# Reading a minibinder's interface with a fungal membrane protein

The starting design is a helical, 65-residue minibinder that sits against the helices of an integral membrane protein from Dikarya, possibly a single domain of it.

Target: MILLGAKLLRLCPVISSTASLLWAYDEYAFFSAWMHPAYRAQADALLPSWFKTWAPKGTRVLFTSFPMSLITGIATTFAHRESLEASGALKWYWLGVFFAFAHFFYGPTALGLLKAIREGEPNGQTTISMGKWLRMHKLRTITTDLPAFICFTIAAVT

Starting binder: SDERKKSLEKVLKDGGSLSEKYTAFFALVFFGDDDDEEAWEVIFDFLDNLDPFEFFALAFFLVRL

Structure prediction before any mutation:
């Protein structure tokens, strides 16, 4: 019983960081489709409304899989500290936590750009704000979500 | 109900403590209707006005639950 719970907790960070990384890819893939030049004017006009209908779903993901990586990563380091030190996995859990935590430093910038999209800024040229968000999102994913996934994966197999 | 929803919206806008506001936030986000434009405007106004420290506190509030 305790051993099964310990194994499940140890796996949680890699599971939740995988979900977060897949979500980040899906966001990029689907949002970048709006940026095609052939329908820029239509995207500028429709994105504010479309984005308002999408945003509730994205908000729920933001407050589930992303904090779960932090919560379970930290919990694993405290619940299994001695065995993780012995195997060499402890440092990888802490690095994973560090990168997962770093995701949230992008929060104010990300929310500001999402607001600009919902409001059709600047001057109805919503694809400008979407382009800025996509560039921030790619940087955020490469510098935080991807490294976190890599670290938690190494930790889980060590 | 509509009355509980309006009470939660009021707490999120005008509530006294951060704990009350954060509880109302998560109740509206996870139990609210995706199509409720009024509620989601209140939710996004709350998020848009958080500083980075408050944003981290909100993200980690779930640990206390």
């Amino acid at each position: 019983m305790i051993l099964l719970g310990a194994k499940l907790l140890r796996l949680c960070p890699v599971i939740s960081s995988t979900a977060s990384l897949l979500w980040a890819y899906d966001e990029y893939a689907f949002f970048s489709a709006w940026m095609h030049p052939a329908y820029r004017a239509q995207a500028d006009a429709l994105l504010p409304s479309w984005f308002k209908t999408w945003a509730p779903k994205g908000t729920r993901v933001l407050f589930t899989s992303f904090p779960m990586s932090l919560i379970t990563g930290i919990a694993t380091t405290f619940a299994h500290r001695e065995s993780l030190e012995a195997s060499g996995a402890l440092k990888w859990y802490w690095l994973g936590v560090f990168f997962a935590f770093a995701h949230f430093f992008y929060g104010p910038t990300a929310l500001g750009l999402l607001k600009a999209i919902r409001e059709g800024e600047p001057n109805g040229q919503t694809t400008i704000s979407m382009g800025k968000w996509l560039r921030m999102h790619k940087l955020r994913t490469i510098t935080t979500d991807l490294p976190a996934f890599i670290c938690f994966t190494i930790a889980a197999v060590t | 109900s509509d009355e509980r929803k309006k009470s939660l919206e009021k707490v999120l806008k005008d509530g006294g403590s951060l704990s009350e506001k954060y509880t109302a936030f998560f109740a509206l986000v996870f139990f609210g209707d995706d199509d409720d434009e009024e509620a989601w405007e209140v939710i996004f106004d709350f998020l848009d006005n958080l500083d980075p420290f408050e944003f981290f506190a909100l993200a980690f509030f779930l640990v206390r639950l």

All structures and outcomes here come from modelling, and none has been checked in the lab.

Binder residues F25, F26, F30, L47, F55 and L58 cluster around target F63, and helix 4 extends over target F101 and F104. Binder D34 forms salt bridges with target K57 and R60, and binder D48 with target R118. Each mutant is made from, and compared with, the incumbent: the best design so far.

## F30Y + L47I

F30Y + L47I is predicted to be deleterious. Binder F30 lies against target R60, F63 and T64, and L47 also meets F63. The mutant cannot be placed reliably, so contacts cannot explain the loss.

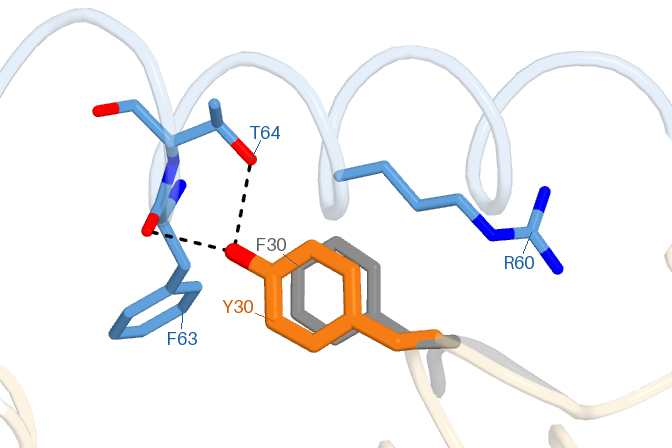
F30Y beside target R60, F63 and T64, with the old side chain gray, the new one orange and target residues blue. These views use one predicted model apiece and draw its polar contacts as dashes; the text goes by what most predictions agree on, which may be fewer bonds.

## G32A + F55W

G32A + F55W is predicted to be beneficial and becomes the incumbent. Tryptophan keeps the phenylalanine's contacts with target F63, F104, G107 and L111, adds P108, and hydrogen-bonds to the F104 backbone. Binder A32 preserves glycine's backbone hydrogen bond to target R60. The indole's larger surface and NH donor plausibly help, though neither mutation is tested alone.

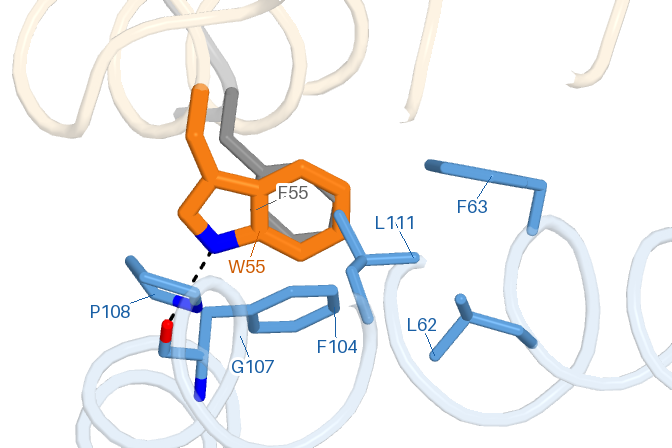
F55W among target F63, F104, G107, P108 and L111.

## D33P + F44T

The prediction for D33P + F44T is neutral, so the incumbent stays. Binder position 33 only grazes target R60 either way. Threonine at 44 loses target A55 but retains R118, suggesting that a ring is dispensable here.

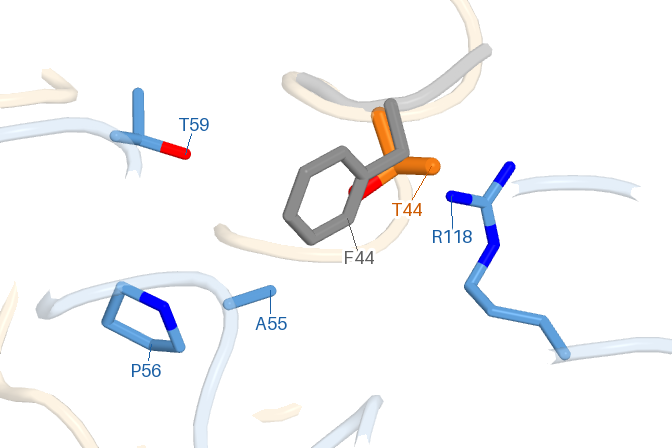
F44T near target A55 and R118.

## F25I + A32D

F25I + A32D is predicted to be strongly deleterious. It replaces a ring lying against target F63 and a loop residue whose backbone bonds to target R60. No dependable binding arrangement emerges, leaving the cause open.

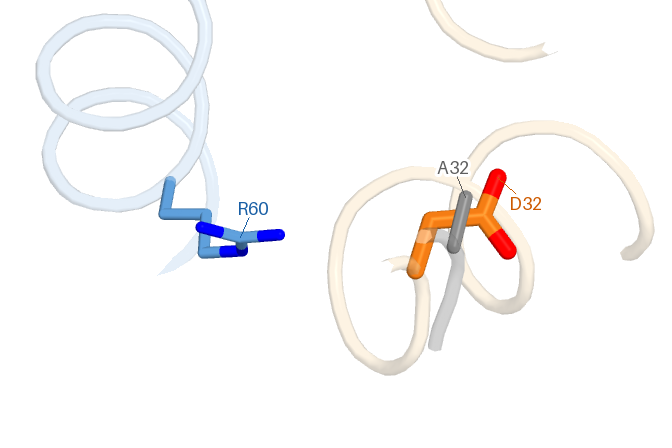
A32D beside target R60.

## A59V + V63L

A59V + V63L, both in helix 4, is predicted to be beneficial and is carried forward. Position 59 stays against target F104, while position 63 expands from target L70 alone to P67, L70 and I71. The larger aliphatic side chains probably cover this nonpolar surface more fully.

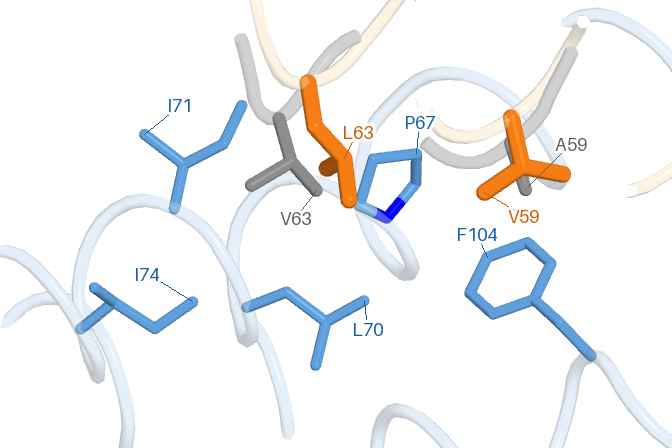
V63L and A59V with target P67, L70, I71 and F104.

## F44L + L62S

Predicted to be beneficial, F44L + L62S takes over as incumbent. Leucine at 44 keeps target A55 and R118. Serine at 62 retains target F63 but gives up P67, and binder L58 regains contact with F63. Smaller side chains may let the helices settle better, although the contacts offer no clear explanation.

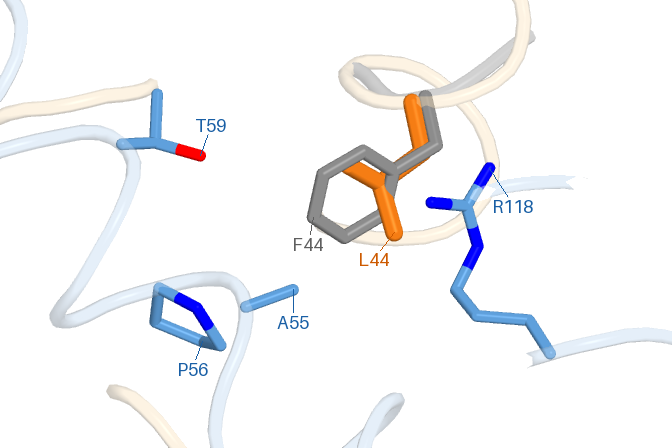
F44L near target A55 and R118.

## G16A + E41D

G16A + E41D is predicted to be neutral and is not kept. Loop position 16 has no lasting contact in either form, and aspartate at 41 merely brushes target K52, so the interface hardly changes.

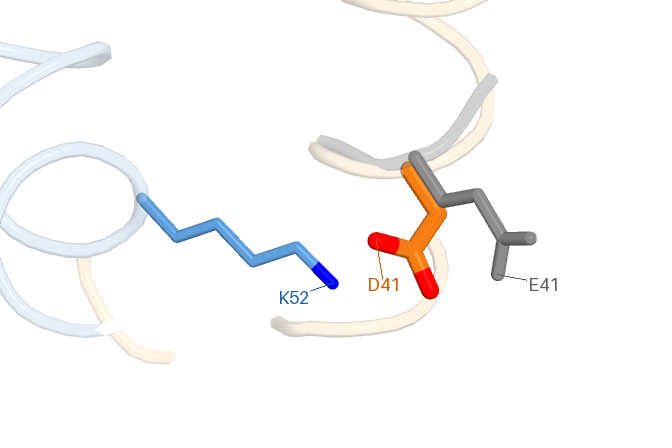
E41D beside target K52.

## D2E + A57E

D2E + A57E also comes out neutral in the model. Neither position, in helices 1 and 4 respectively, engages the target consistently before or after, which probably explains why the added charge is tolerated.

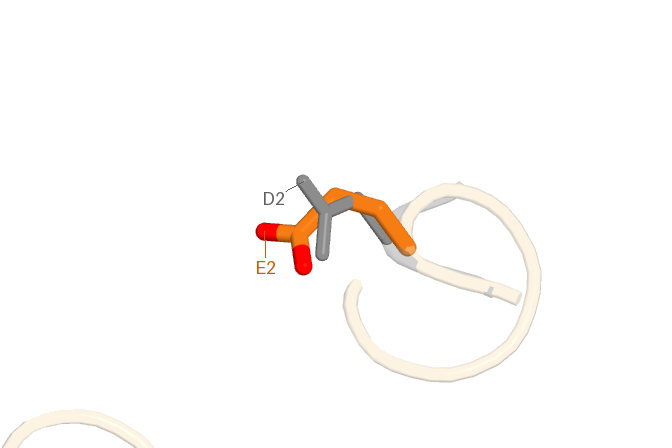
D2E, with no target residue near enough to show.

## F25Y + F60L

A neutral effect is predicted for F25Y + F60L. Tyrosine keeps a ring against target F63. Leucine at 60 nearly loses target F101, while binder L47 picks up target L111. The ring at 60 may be dispensable, or the changes may offset each other.

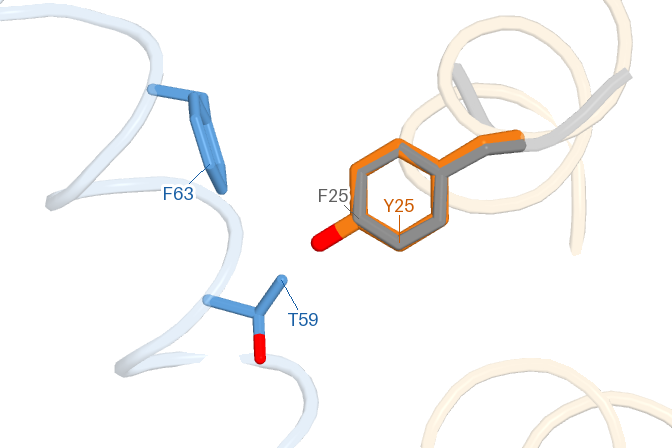
F25Y with target T59 and F63.

## W40Y + F56T

W40Y + F56T is predicted to be strongly deleterious. Tyrosine at 40 keeps target P56 and trades T59 for T53 and K57, hydrogen-bonding to the latter. Threonine at 56 loses the phenylalanine's contacts with target F101, F104 and F105, and binder F25 leaves target F63. The new polar contacts apparently cannot replace the lost aromatic packing.

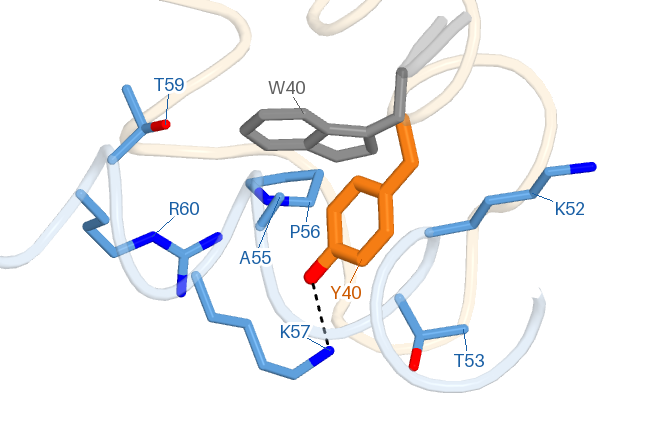
W40Y among target T53, P56, K57 and T59.

## F25L + L44K

For F25L + L44K, the prediction is strongly deleterious. Leucine at 25 still meets target F63, but lysine at 44 loses target A55 and brings positive charge close to K52 and R118. Binder W55 also loses target F63 and F104. Repulsion and a disturbed aromatic cluster could both contribute.

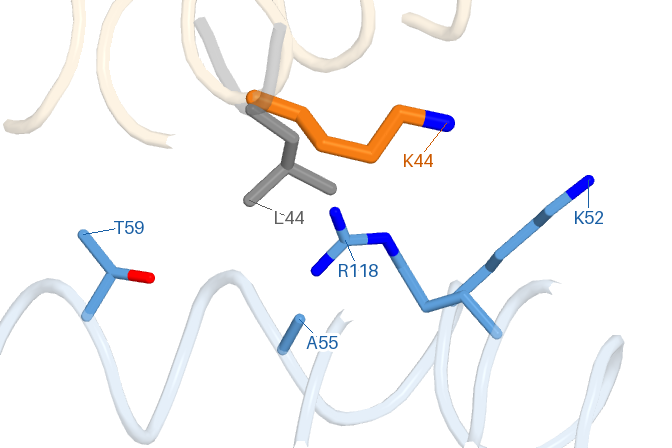
L44K near target K52, A55 and R118.

## F25E + F56L

F25E + F56L is predicted to be deleterious. Glutamate remains against target F63, an unlikely partner for a carboxylate. Leucine at 56 holds target F105 but not F101 or F104, and binder W55 again loses target F63 and F104. New contacts, including binder V59 with target F101, may soften the loss.

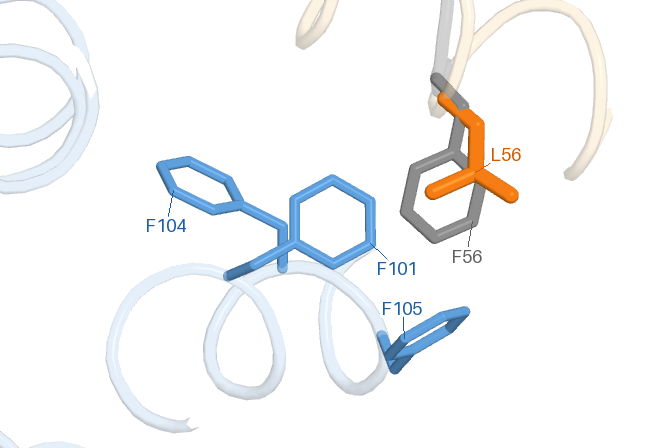
F56L with target F101, F104 and F105.

## F25Y + F26I

A strongly deleterious effect is predicted for F25Y + F26I. Both positions still touch target F63, but binder W55 exchanges that residue for target L62. Because F25Y appears in an earlier neutral mutant, suspicion falls on F26I, whose branched side chain may fit poorly where a flat ring sat.

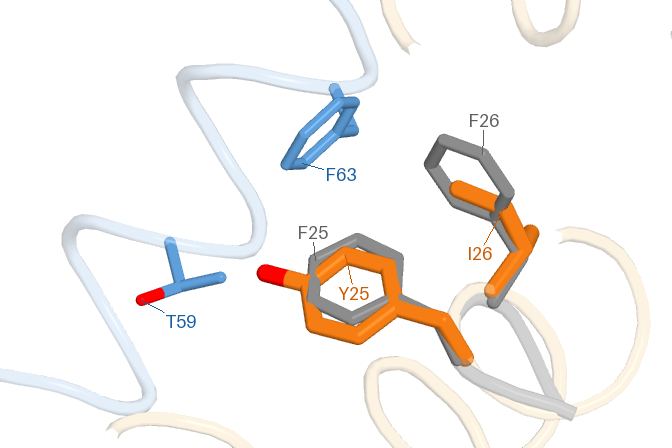
F25Y and F26I beside target T59 and F63.

## F26L + L44I

F26L + L44I is predicted to be deleterious. Leucine at 26 maintains contact with target F63, while isoleucine at 44 keeps target A55 but loses R118. Both replacements are hydrophobic, so shape seems to matter at one or both sites.

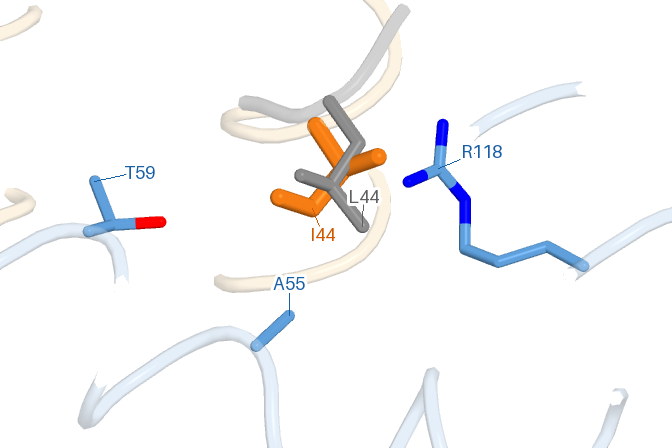
L44I near target A55 and R118.

## A32T + F53K

The model finds A32T + F53K neutral, and the incumbent stands. Threonine preserves the hydrogen bond to target R60, which uses the binder's backbone. Position 53 makes no sustained contact as either phenylalanine or lysine.

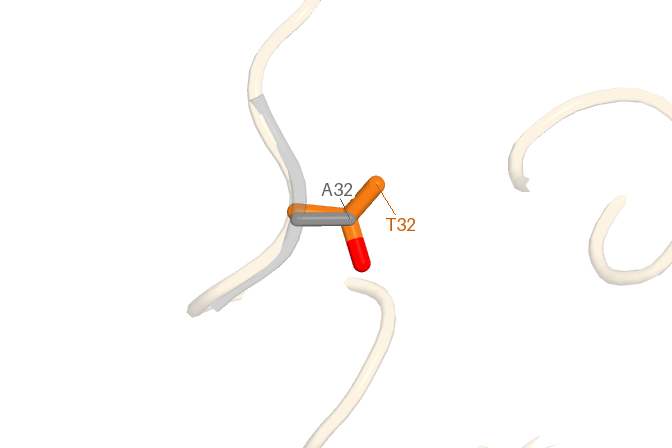
A32T, with no target residue close enough to appear.

## D34L + V59N

D34L + V59N is predicted to be strongly deleterious. Leucine at 34 touches target P56, K57 and R60 but cannot form aspartate's salt bridges. Asparagine at 59 puts a polar amide against target F104, and binder L58 and F60 lose target F63 and F101, respectively. Either chemical mismatch could be responsible.

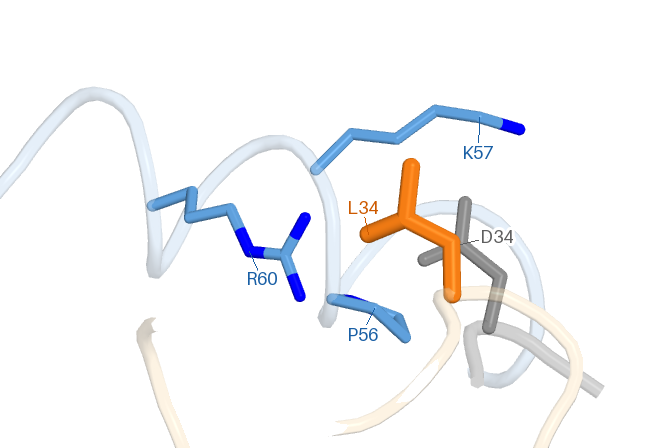
D34L with target P56, K57 and R60.

## What this target wants from a binder

The best design carries G32A + F44L + F55W + A59V + L62S + V63L. It is predicted to be far better than the start, with a confidently modelled interface.

Final binder: SDERKKSLEKVLKDGGSLSEKYTAFFALVFFADDDDEEAWEVILDFLDNLDPFEWFALVFFSLRL

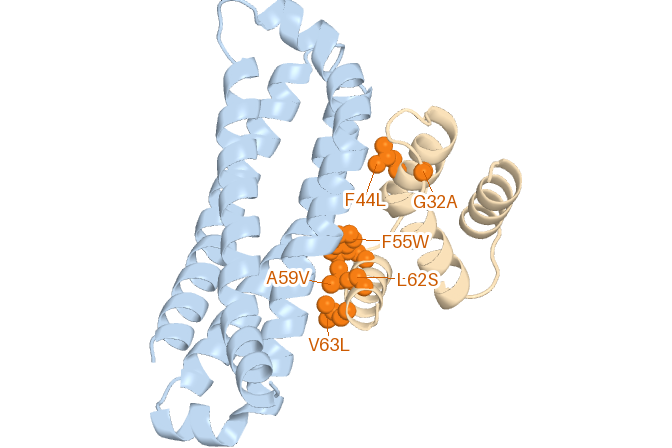
The final complex, with the target pale blue, the binder pale orange and side chains changed from the start as orange spheres.

The predictions favor an aromatic core: binder F25, F26 and F30 around target F63, W55 spanning target F63 and F104, and F56 against target F101, F104 and F105. Tyrosine appears acceptable at 25. Around that core, they favor aliphatic side chains at binder 44, 59 and 63, with serine accommodated at 62. Binder W40 covers target P56 and T59, while D34 and D48 supply negative charge opposite target K57, R60 and R118.

Since the mutations come in pairs, individual rules remain inferences. Still, every mutant that removes the ring at binder 25, 26 or 56 fares worse. The predictions also argue against positive charge at 44, losing the acid at 34, or a polar residue at 59. Changes confined to positions with little target contact make little predicted difference.